# Reshaping an antibody's loops against a DUF3848 protein

The starting design was an antibody Fv of 237 residues that could not be placed reliably on its target, a DUF3848 domain-containing protein from Eubacteriales.

Target sequence: MKMSVSNYDLLQAKVDAELARYTEELMSHGPQEVVDNAYELVIKSELAVRLESTFLSKQQIRALLDQENPLAYIYERWENDHAAIGDLLCDTIYTAGNDAHRERLTKSKQQRKEKTR

Starting design: VH: EVQLVQSGAEVKKPGASVKVSCKASGYTSPFLRLHWVRQAPGQGLEWIGGIRPNYGFPKYRQKFQGRVTMTADTSTSTVYMELSSLRSEDTAVYYCARSDRRFFRFIGNKPLEVWGQGTLVTVSS VL: DVQVTQSPSSLSASVGDRVTITCRSSQSLENFFGKNGLSWYLHKPGKAPQLLIYEASNRASGVPDRFSGSGSGTDFTLTISSLQPEDFATYYCMQDYSRPYTFGQGTKVEIK

This is the structural model for those sequences.
């Protein structure tokens, strides 16, 4: 009887198992190792979650399945691309500044209304 | 304190291969990348590539791509660099090096803090 | 790939002199945390290179106070405030911002 498990499901399972092994390996080397690798741990955790919502071709899935450690393979590409996260963080700071400014304007209008009444 | 101890000097003929080892003599994190750097006579330092011991995942400078292979054996805390199709210009002292500096928020900026003693590879007819 | 270029290629100085070596990168080495991926190394014949400065301005453990680094973005400087006899060596900058890492061509410091 053939089990109906997609290569996507196999890749997700492989990635999840790899993340678990990475986490256990870090802990086995003591707390300082966990702290020193916290960024990689967080990013790998997010990559594993977002694999579920990332569209990949059948060829991409096969190629990633063929990697011994597909999660670490993906992380290597992330680590060497400083521009991607930097741009996102800058956009977030800009948006937060605008939102904060709008909130100040609303408070000022509300304060003037209360004072005139 | 961690020391990186490399294998001894090698003399090779053009077209041969050489495999240099780098062994840690204390605790070394398998999560840190180990790098290889060389210096040819009269030349500056040249980065060859690096590998993560726990994953493999070698990264090489383009000029060495296809001729260099880096591998790791985490059970012996040893990393290897093999350079094939040797030429006379590959005569150099080869160093292994790694970072012991860690940054709490991200992995970038990993200077080469710990160095091996160097391995002279001579390629001559 | 990111390239780094050092100046000068060599210099002669007396004990007690202030020595300045510069390193220029083909692109900014500043990451989004404001840290610069540039390190400085000392290399003497017959010895392994030694890390002096990391992240442009931080002295490595055991490095004397006379060594200091400065700069950001594309322009970086190593300063030796009072040259000592043991400081004659070749000095290298290296960018560790992005793989492949690249060294400057080196600056040989000779004592008069």

Every structure here, and every verdict on binding, was computed rather than measured. Antibody residues are marked heavy or light and numbered sequentially along each chain; unmarked residues belong to the target. Each mutant was built on the current lead, initially the starting design, and compared with it.

## 1. Heavy Y27T/R52N/R105Y

These swaps removed a ring and two positive charges, none with known partners. The predicted interface was less stable, and the mutant was dropped. It had no reliable placement either, so contacts could not explain the loss.

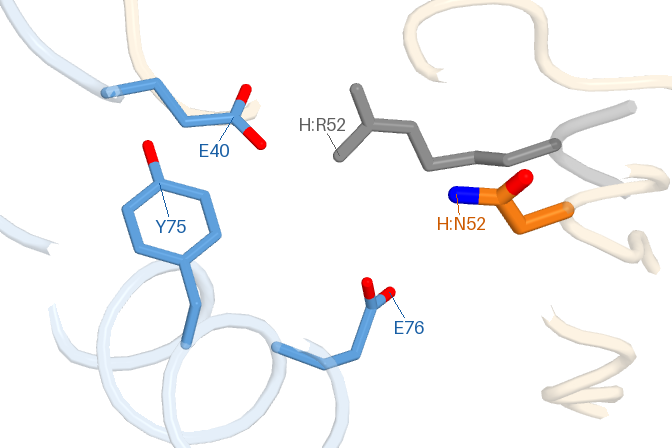
Heavy R52N, with the old side chain gray, the new one orange, and target Glu40, Tyr75 and Glu76 blue. These views use one predicted model apiece and draw its polar contacts as dashes; only those that persist from model to model count as bonds in the text.

## 2. Heavy F57Y/F106G

One phenylalanine gained a hydroxyl and another lost its side chain; neither had known contacts. The computed effect on binding was about neutral. The pose remained uncertain, and the starting design stayed.

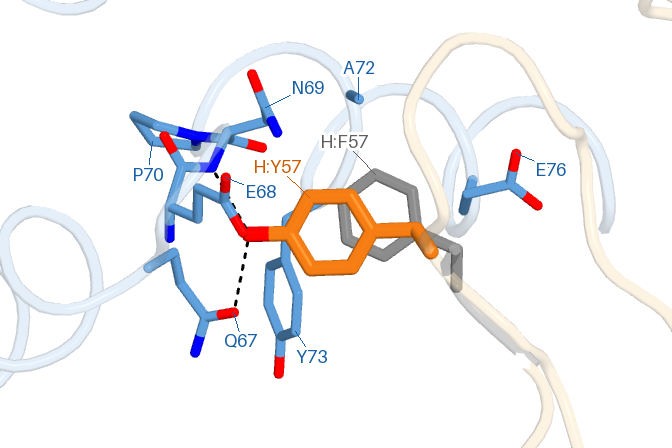
Heavy F57Y with target Asn69, Ala72 and Tyr73.

## 3. Heavy Y55D/R105S/F106G

Three large residues, their partners unknown, became smaller. The prediction was no real gain or loss, so the swaps were set aside. A pose did emerge: heavy Asp55 lay against Ala72 and made a backbone hydrogen bond to Asn69, while heavy Ser105 and Gly106 only grazed the target.

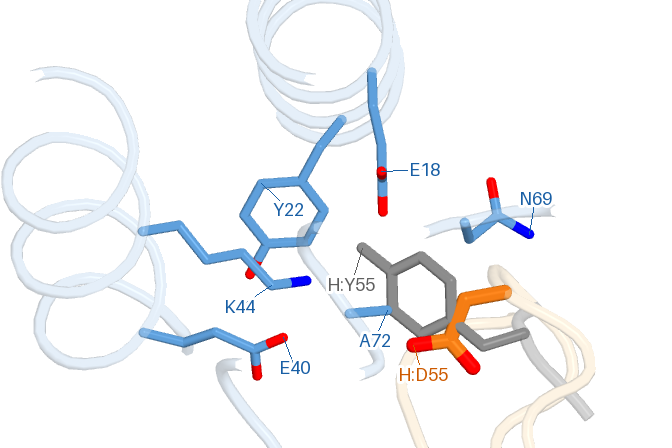
Heavy Y55D with target Glu40, Lys44, Asn69 and Ala72.

## 4. Heavy R105S/I107P and light S98K

These swaps altered both CDR3 loops, again at residues without established contacts. They left a stronger predicted binder, which became the current lead. Heavy Pro107 rested against Tyr39 and light Lys98 against Asn80, while heavy Ser105 found no lasting partner. Proline may have steadied its loop, though no swap was isolated.

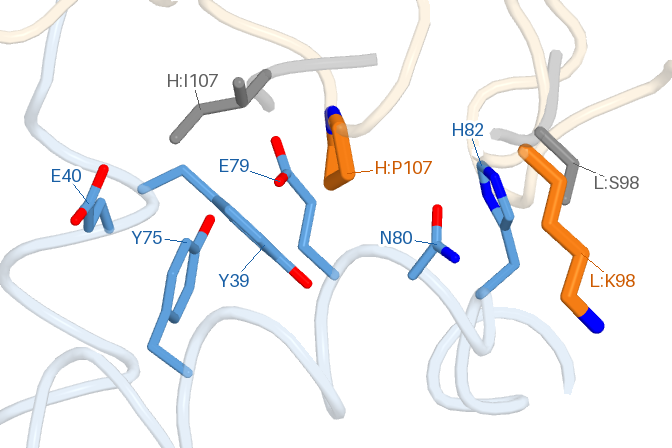
Heavy I107P and light S98K with target Tyr39, Glu79 and Asn80.

## 5. Light F32W/Y97W

Light Phe32 touched Tyr39, Ile85 and Gly86; light Tyr97 leaned on His82 and hydrogen-bonded to it through its backbone. The modelled interface was about as stable as before, and the lead stood. Light Trp32 traded Tyr39 for Leu89 and light Trp97 kept the His82 contacts, suggesting that larger rings added little.

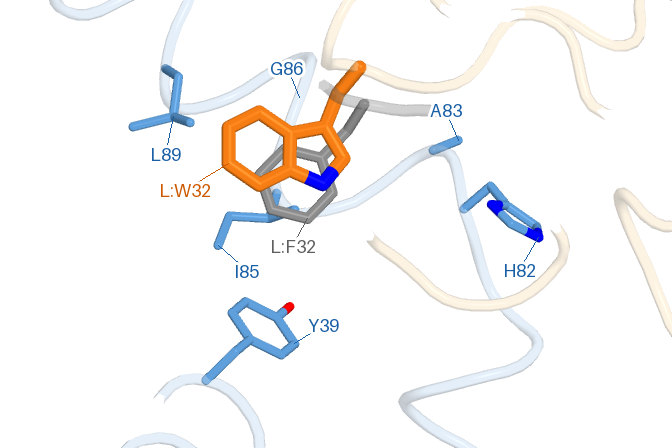
Light F32W with target Tyr39, Ile85, Gly86 and Leu89.

## 6. Heavy R52K/F103H

Heavy Arg52 formed salt bridges with Glu40 and Glu76, close to the like-charged Lys44; heavy Phe103 brushed Asp36. The predicted effect was roughly neutral, and neither swap was kept. Heavy Lys52 preserved the bridges and heavy His103 stayed peripheral. Either positive side chain apparently suited these glutamates.

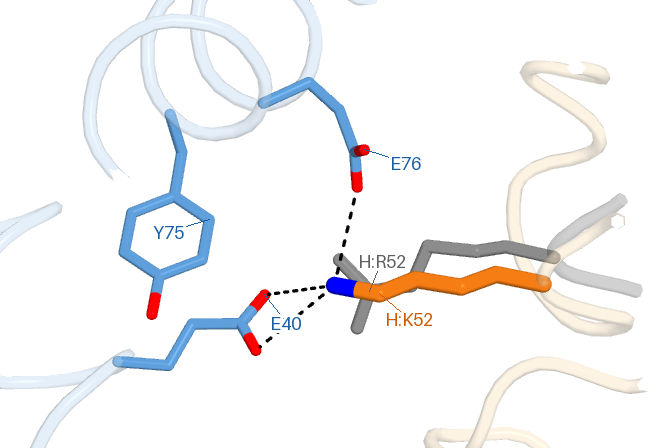
Heavy R52K with target Glu40, Tyr75 and Glu76.

## 7. Heavy Y27N and light K98R/R99N

Heavy Tyr27 hydrogen-bonded to Glu33. Light Lys98 and Arg99 met Asn80, with the arginine also bridging Glu76 and Glu79. This mutant was a drop, predicted to bind far worse. It lost any dependable pose, perhaps partly because neutral asparagine could not replace those salt bridges.

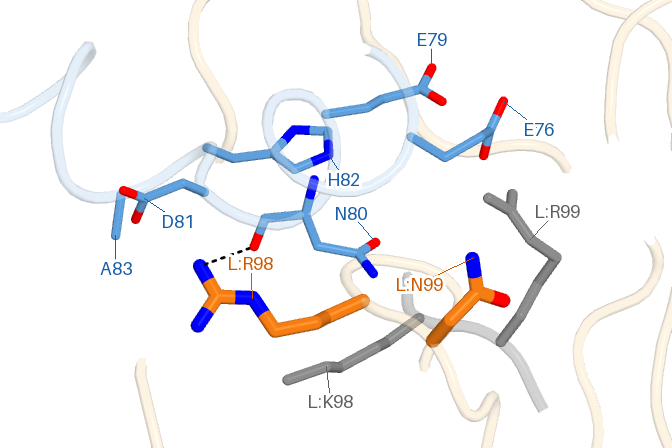
Light K98R/R99N with target Glu76, Glu79 and Asn80.

## 8. Heavy F57Y and light F32S

Heavy Phe57 lay across Asn69, Ala72 and Tyr73, and light Phe32 across Tyr39, Ile85 and Gly86. The swaps gave a stronger predicted binder and a new lead.

Heavy Tyr57 kept the packing and added hydrogen bonds to Gln67 and the backbone of Glu68 and Asn69. Light Ser32 bonded to the backbone of His82 and Ala83. Either new hydroxyl may have helped by satisfying polar groups that phenylalanine could not.

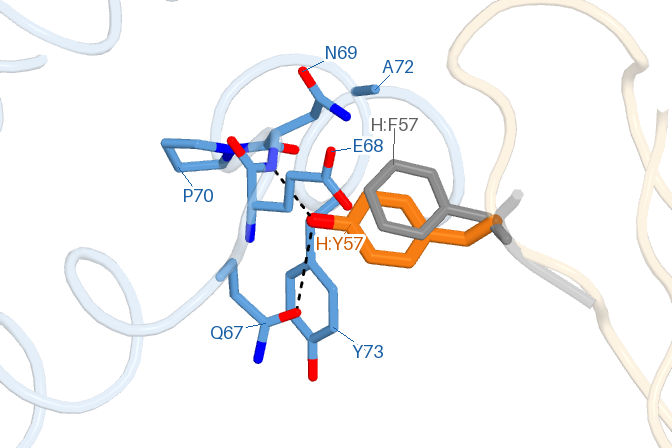
Heavy F57Y with target Gln67, Glu68, Asn69 and Tyr73.

## 9. Heavy Y55D/F106G and light S32F

Heavy Tyr55 skimmed Asn69 and Ala72, heavy Phe106 met Tyr39, and light Ser32 held the His82–Ala83 backbone. The predicted interface was far less stable, so the lead stayed.

Light Phe32 exchanged hydrogen bonds for packing, and heavy Gly106 lost touch. Heavy Asp55 paired with Lys44 but approached the like-charged Glu40, while heavy Arg52 lost Glu76. The missing polar links plausibly outweighed the added packing.

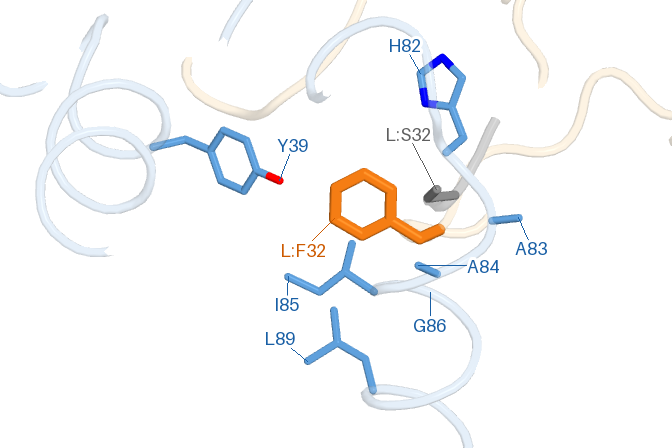
Light S32F with target Tyr39, His82, Ala83 and Ile85.

## 10. Heavy R33Y/K110E and light S32Y

Heavy Arg33 bridged Glu76 and Glu79, heavy Lys110 grazed Glu79, and light Ser32 bonded to the His82 loop. Computed binding was reduced, and the mutant was discarded.

Heavy Tyr33 scarcely reached the glutamates, heavy Glu110 had no steady partner, and heavy Arg52 again lost Glu76. Light Tyr32 hydrogen-bonded to Tyr39 instead of the loop. Removing positive charge opposite an acidic helix probably contributed.

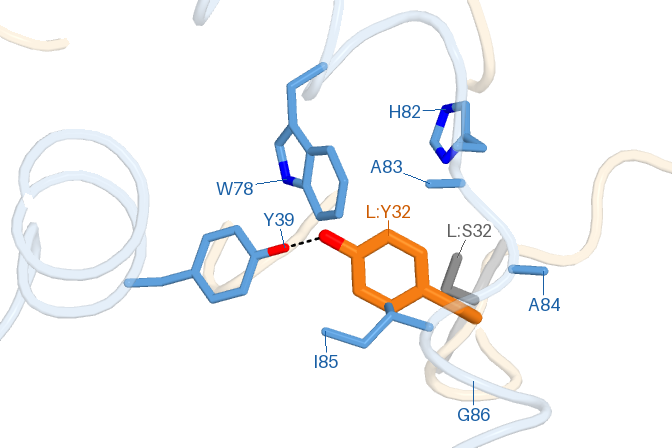
Light S32Y with target Tyr39, His82 and Ile85.

## 11. Heavy R52K/Y55D/P58T

Heavy Arg52 bridged Glu40 and Glu76, heavy Tyr55 lightly touched Asn69 and Ala72, and heavy Pro58 had no regular contact. This was a keeper, predicted to bind better, and it became the current lead.

Heavy Lys52 kept the bridges. Heavy Asp55 met Ala72 and made a backbone bond to Asn69, and heavy Gly108 gained one to Glu79. Yet both new charges sat near like charges, and heavy Tyr57 lost its hydrogen bonds while gaining contact with Glu76. These mixed changes did not clearly explain the gain.

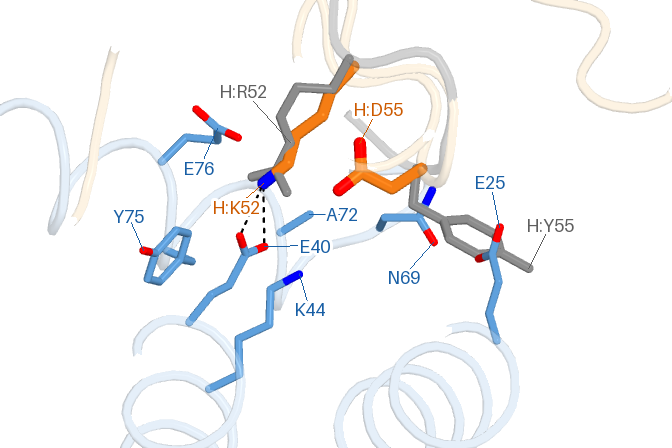
Heavy R52K/Y55D with target Glu40, Lys44, Asn69 and Glu76.

## 12. Heavy F31R/N54H

Heavy Phe31 nestled among Tyr22, Glu25, Leu26, His29, Glu33 and Asn37; heavy Asn54 just reached Tyr22 and Glu25. The swaps left a far weaker predicted binder and were rejected. Heavy His54 gained packing and a hydrogen bond to Glu25, but heavy Arg31 only brushed Asp36 and Asn37. Vacating the ring's niche was the likeliest cost.

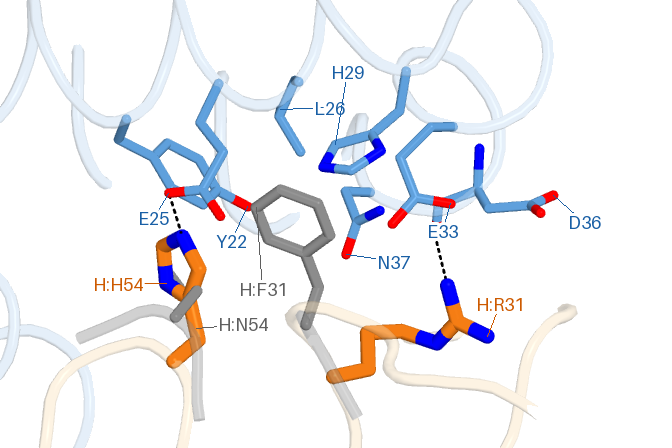
Heavy F31R/N54H with target Tyr22, Glu25, Leu26 and Asn37.

## 13. Heavy Y27T and light K98Y

Heavy Tyr27 hydrogen-bonded to Glu33, and light Lys98 lay along Asn80. The modelled interface was much less stable, and the lead was retained. Neither replacement held a contact, and the bonds from heavy Gly108 to Glu79 and light Ser32 to His82 disappeared, suggesting a wider disturbance.

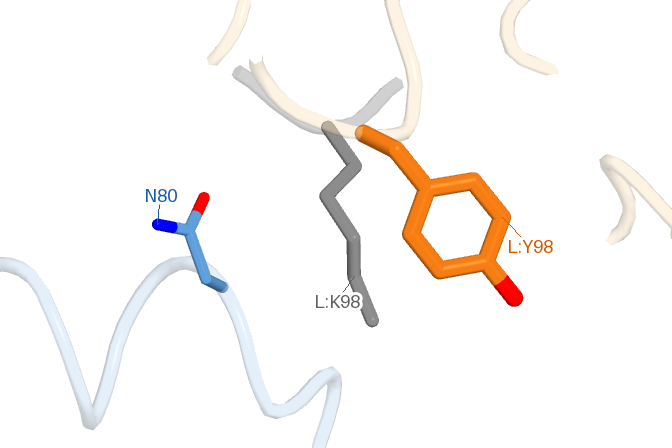
Light K98Y with target Asn80.

## 14. Heavy S29P/Y57D/R102W

Heavy Ser29 bonded to Glu33, heavy Tyr57 covered Tyr73 and Glu76, and heavy Arg102 grazed Asp36. Predicted binding fell sharply, and the mutant was dropped. No trustworthy pose remained to show why, but proline lacks serine's hydroxyl, and aspartate may have repelled Glu76.

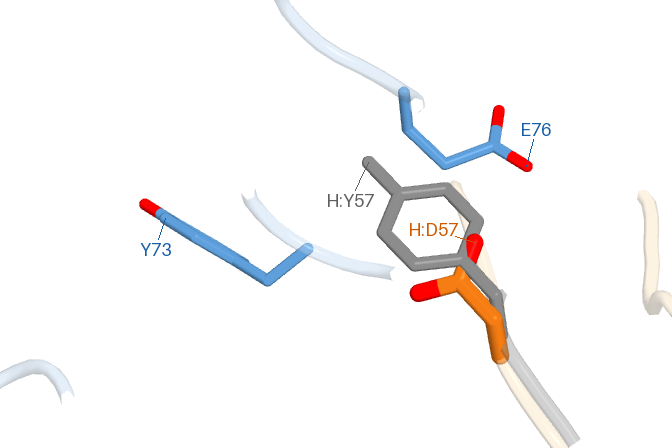
Heavy Y57D, laid onto the earlier design's pose, with target Tyr73 and Glu76.

## 15. Heavy Y57R/P107R

Heavy Tyr57 rested against Tyr73 and Glu76, and heavy Pro107 against Tyr39 and Glu79. This was another drop, expected to bind worse. Heavy Arg57 kept only Tyr73, heavy Arg107 found no steady partner, and heavy Lys52 lost Glu76. Extra positive charge apparently could not replace a close fit.

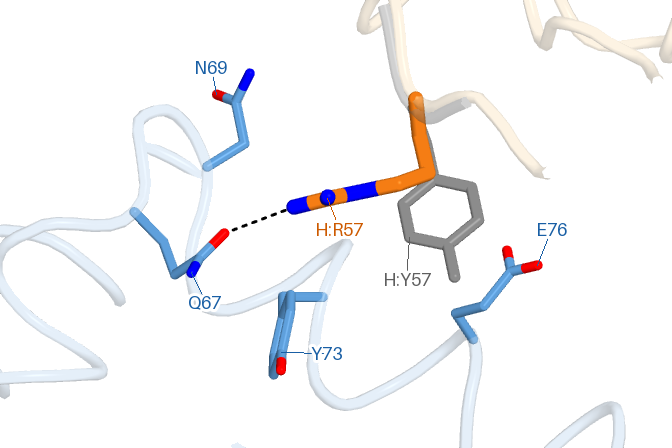
Heavy Y57R with target Asn69, Tyr73 and Glu76.

## 16. Heavy K52R/Y57F and light S32F

These swaps restored three starting residues. Heavy Lys52 had bridged Glu40 and Glu76, heavy Tyr57 touched Tyr73 and Glu76, and light Ser32 bonded to the backbone of His82, Ala83 and Gly86. The result was a far weaker predicted binder, which was discarded.

Heavy Phe57 preserved the packing, but heavy Arg52 missed Glu76, and light Phe32 gave up the hydrogen bonds to lie against Tyr39, Ile85 and Gly86. Lost polar contacts again seemed a likely cause.

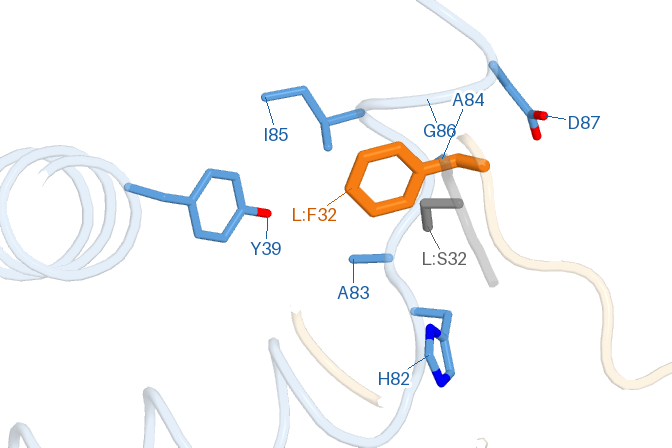
Light S32F with target Tyr39, His82, Ala83 and Gly86.

## What this target wants from a binder

The best design was mutant 11, carrying heavy R52K/Y55D/F57Y/P58T/R105S/I107P and light F32S/S98K. Its predicted binding was far better than the start's, with moderate confidence in the modelled interface.

Final design: VH: EVQLVQSGAEVKKPGASVKVSCKASGYTSPFLRLHWVRQAPGQGLEWIGGIKPNDGYTKYRQKFQGRVTMTADTSTSTVYMELSSLRSEDTAVYYCARSDRRFFSFPGNKPLEVWGQGTLVTVSS VL: DVQVTQSPSSLSASVGDRVTITCRSSQSLENSFGKNGLSWYLHKPGKAPQLLIYEASNRASGVPDRFSGSGSGTDFTLTISSLQPEDFATYYCMQDYKRPYTFGQGTKVEIK

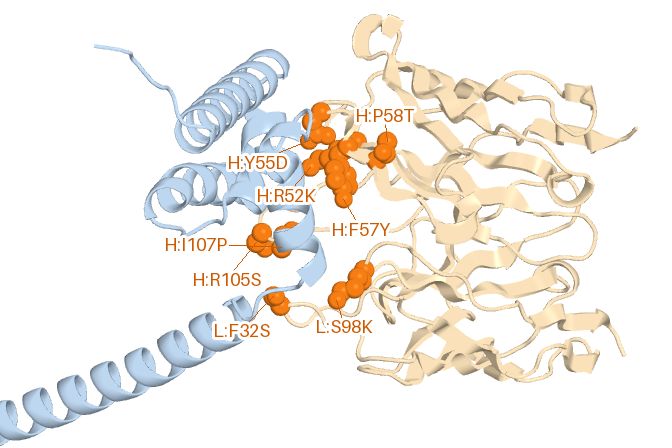
The final complex, with the target pale blue, the antibody pale orange, and side chains changed from the start as orange spheres.

Because swaps always came in groups, single-position preferences are inferences. The predictions favor well-placed positive charges facing Glu40, Glu76 and Glu79: heavy Arg33, light Arg99 and heavy Lys52, where arginine did about as well in an earlier lead.

They also favor close packing, with heavy Phe31 near Tyr22 and Leu26, an aromatic ring at heavy 57 against Tyr73, compact heavy Pro107 against Tyr39, and light Lys98 along Asn80. Hydrogen bonds complete the interface, from heavy Tyr27 and Ser29 to Glu33, and from small light Ser32 to the His82 loop's backbone.

The predictions argue against bulky rings at light 32, neutral replacements for the salt-bridging arginines, shorter side chains at heavy 27, and charges at heavy 31, 57 or 107.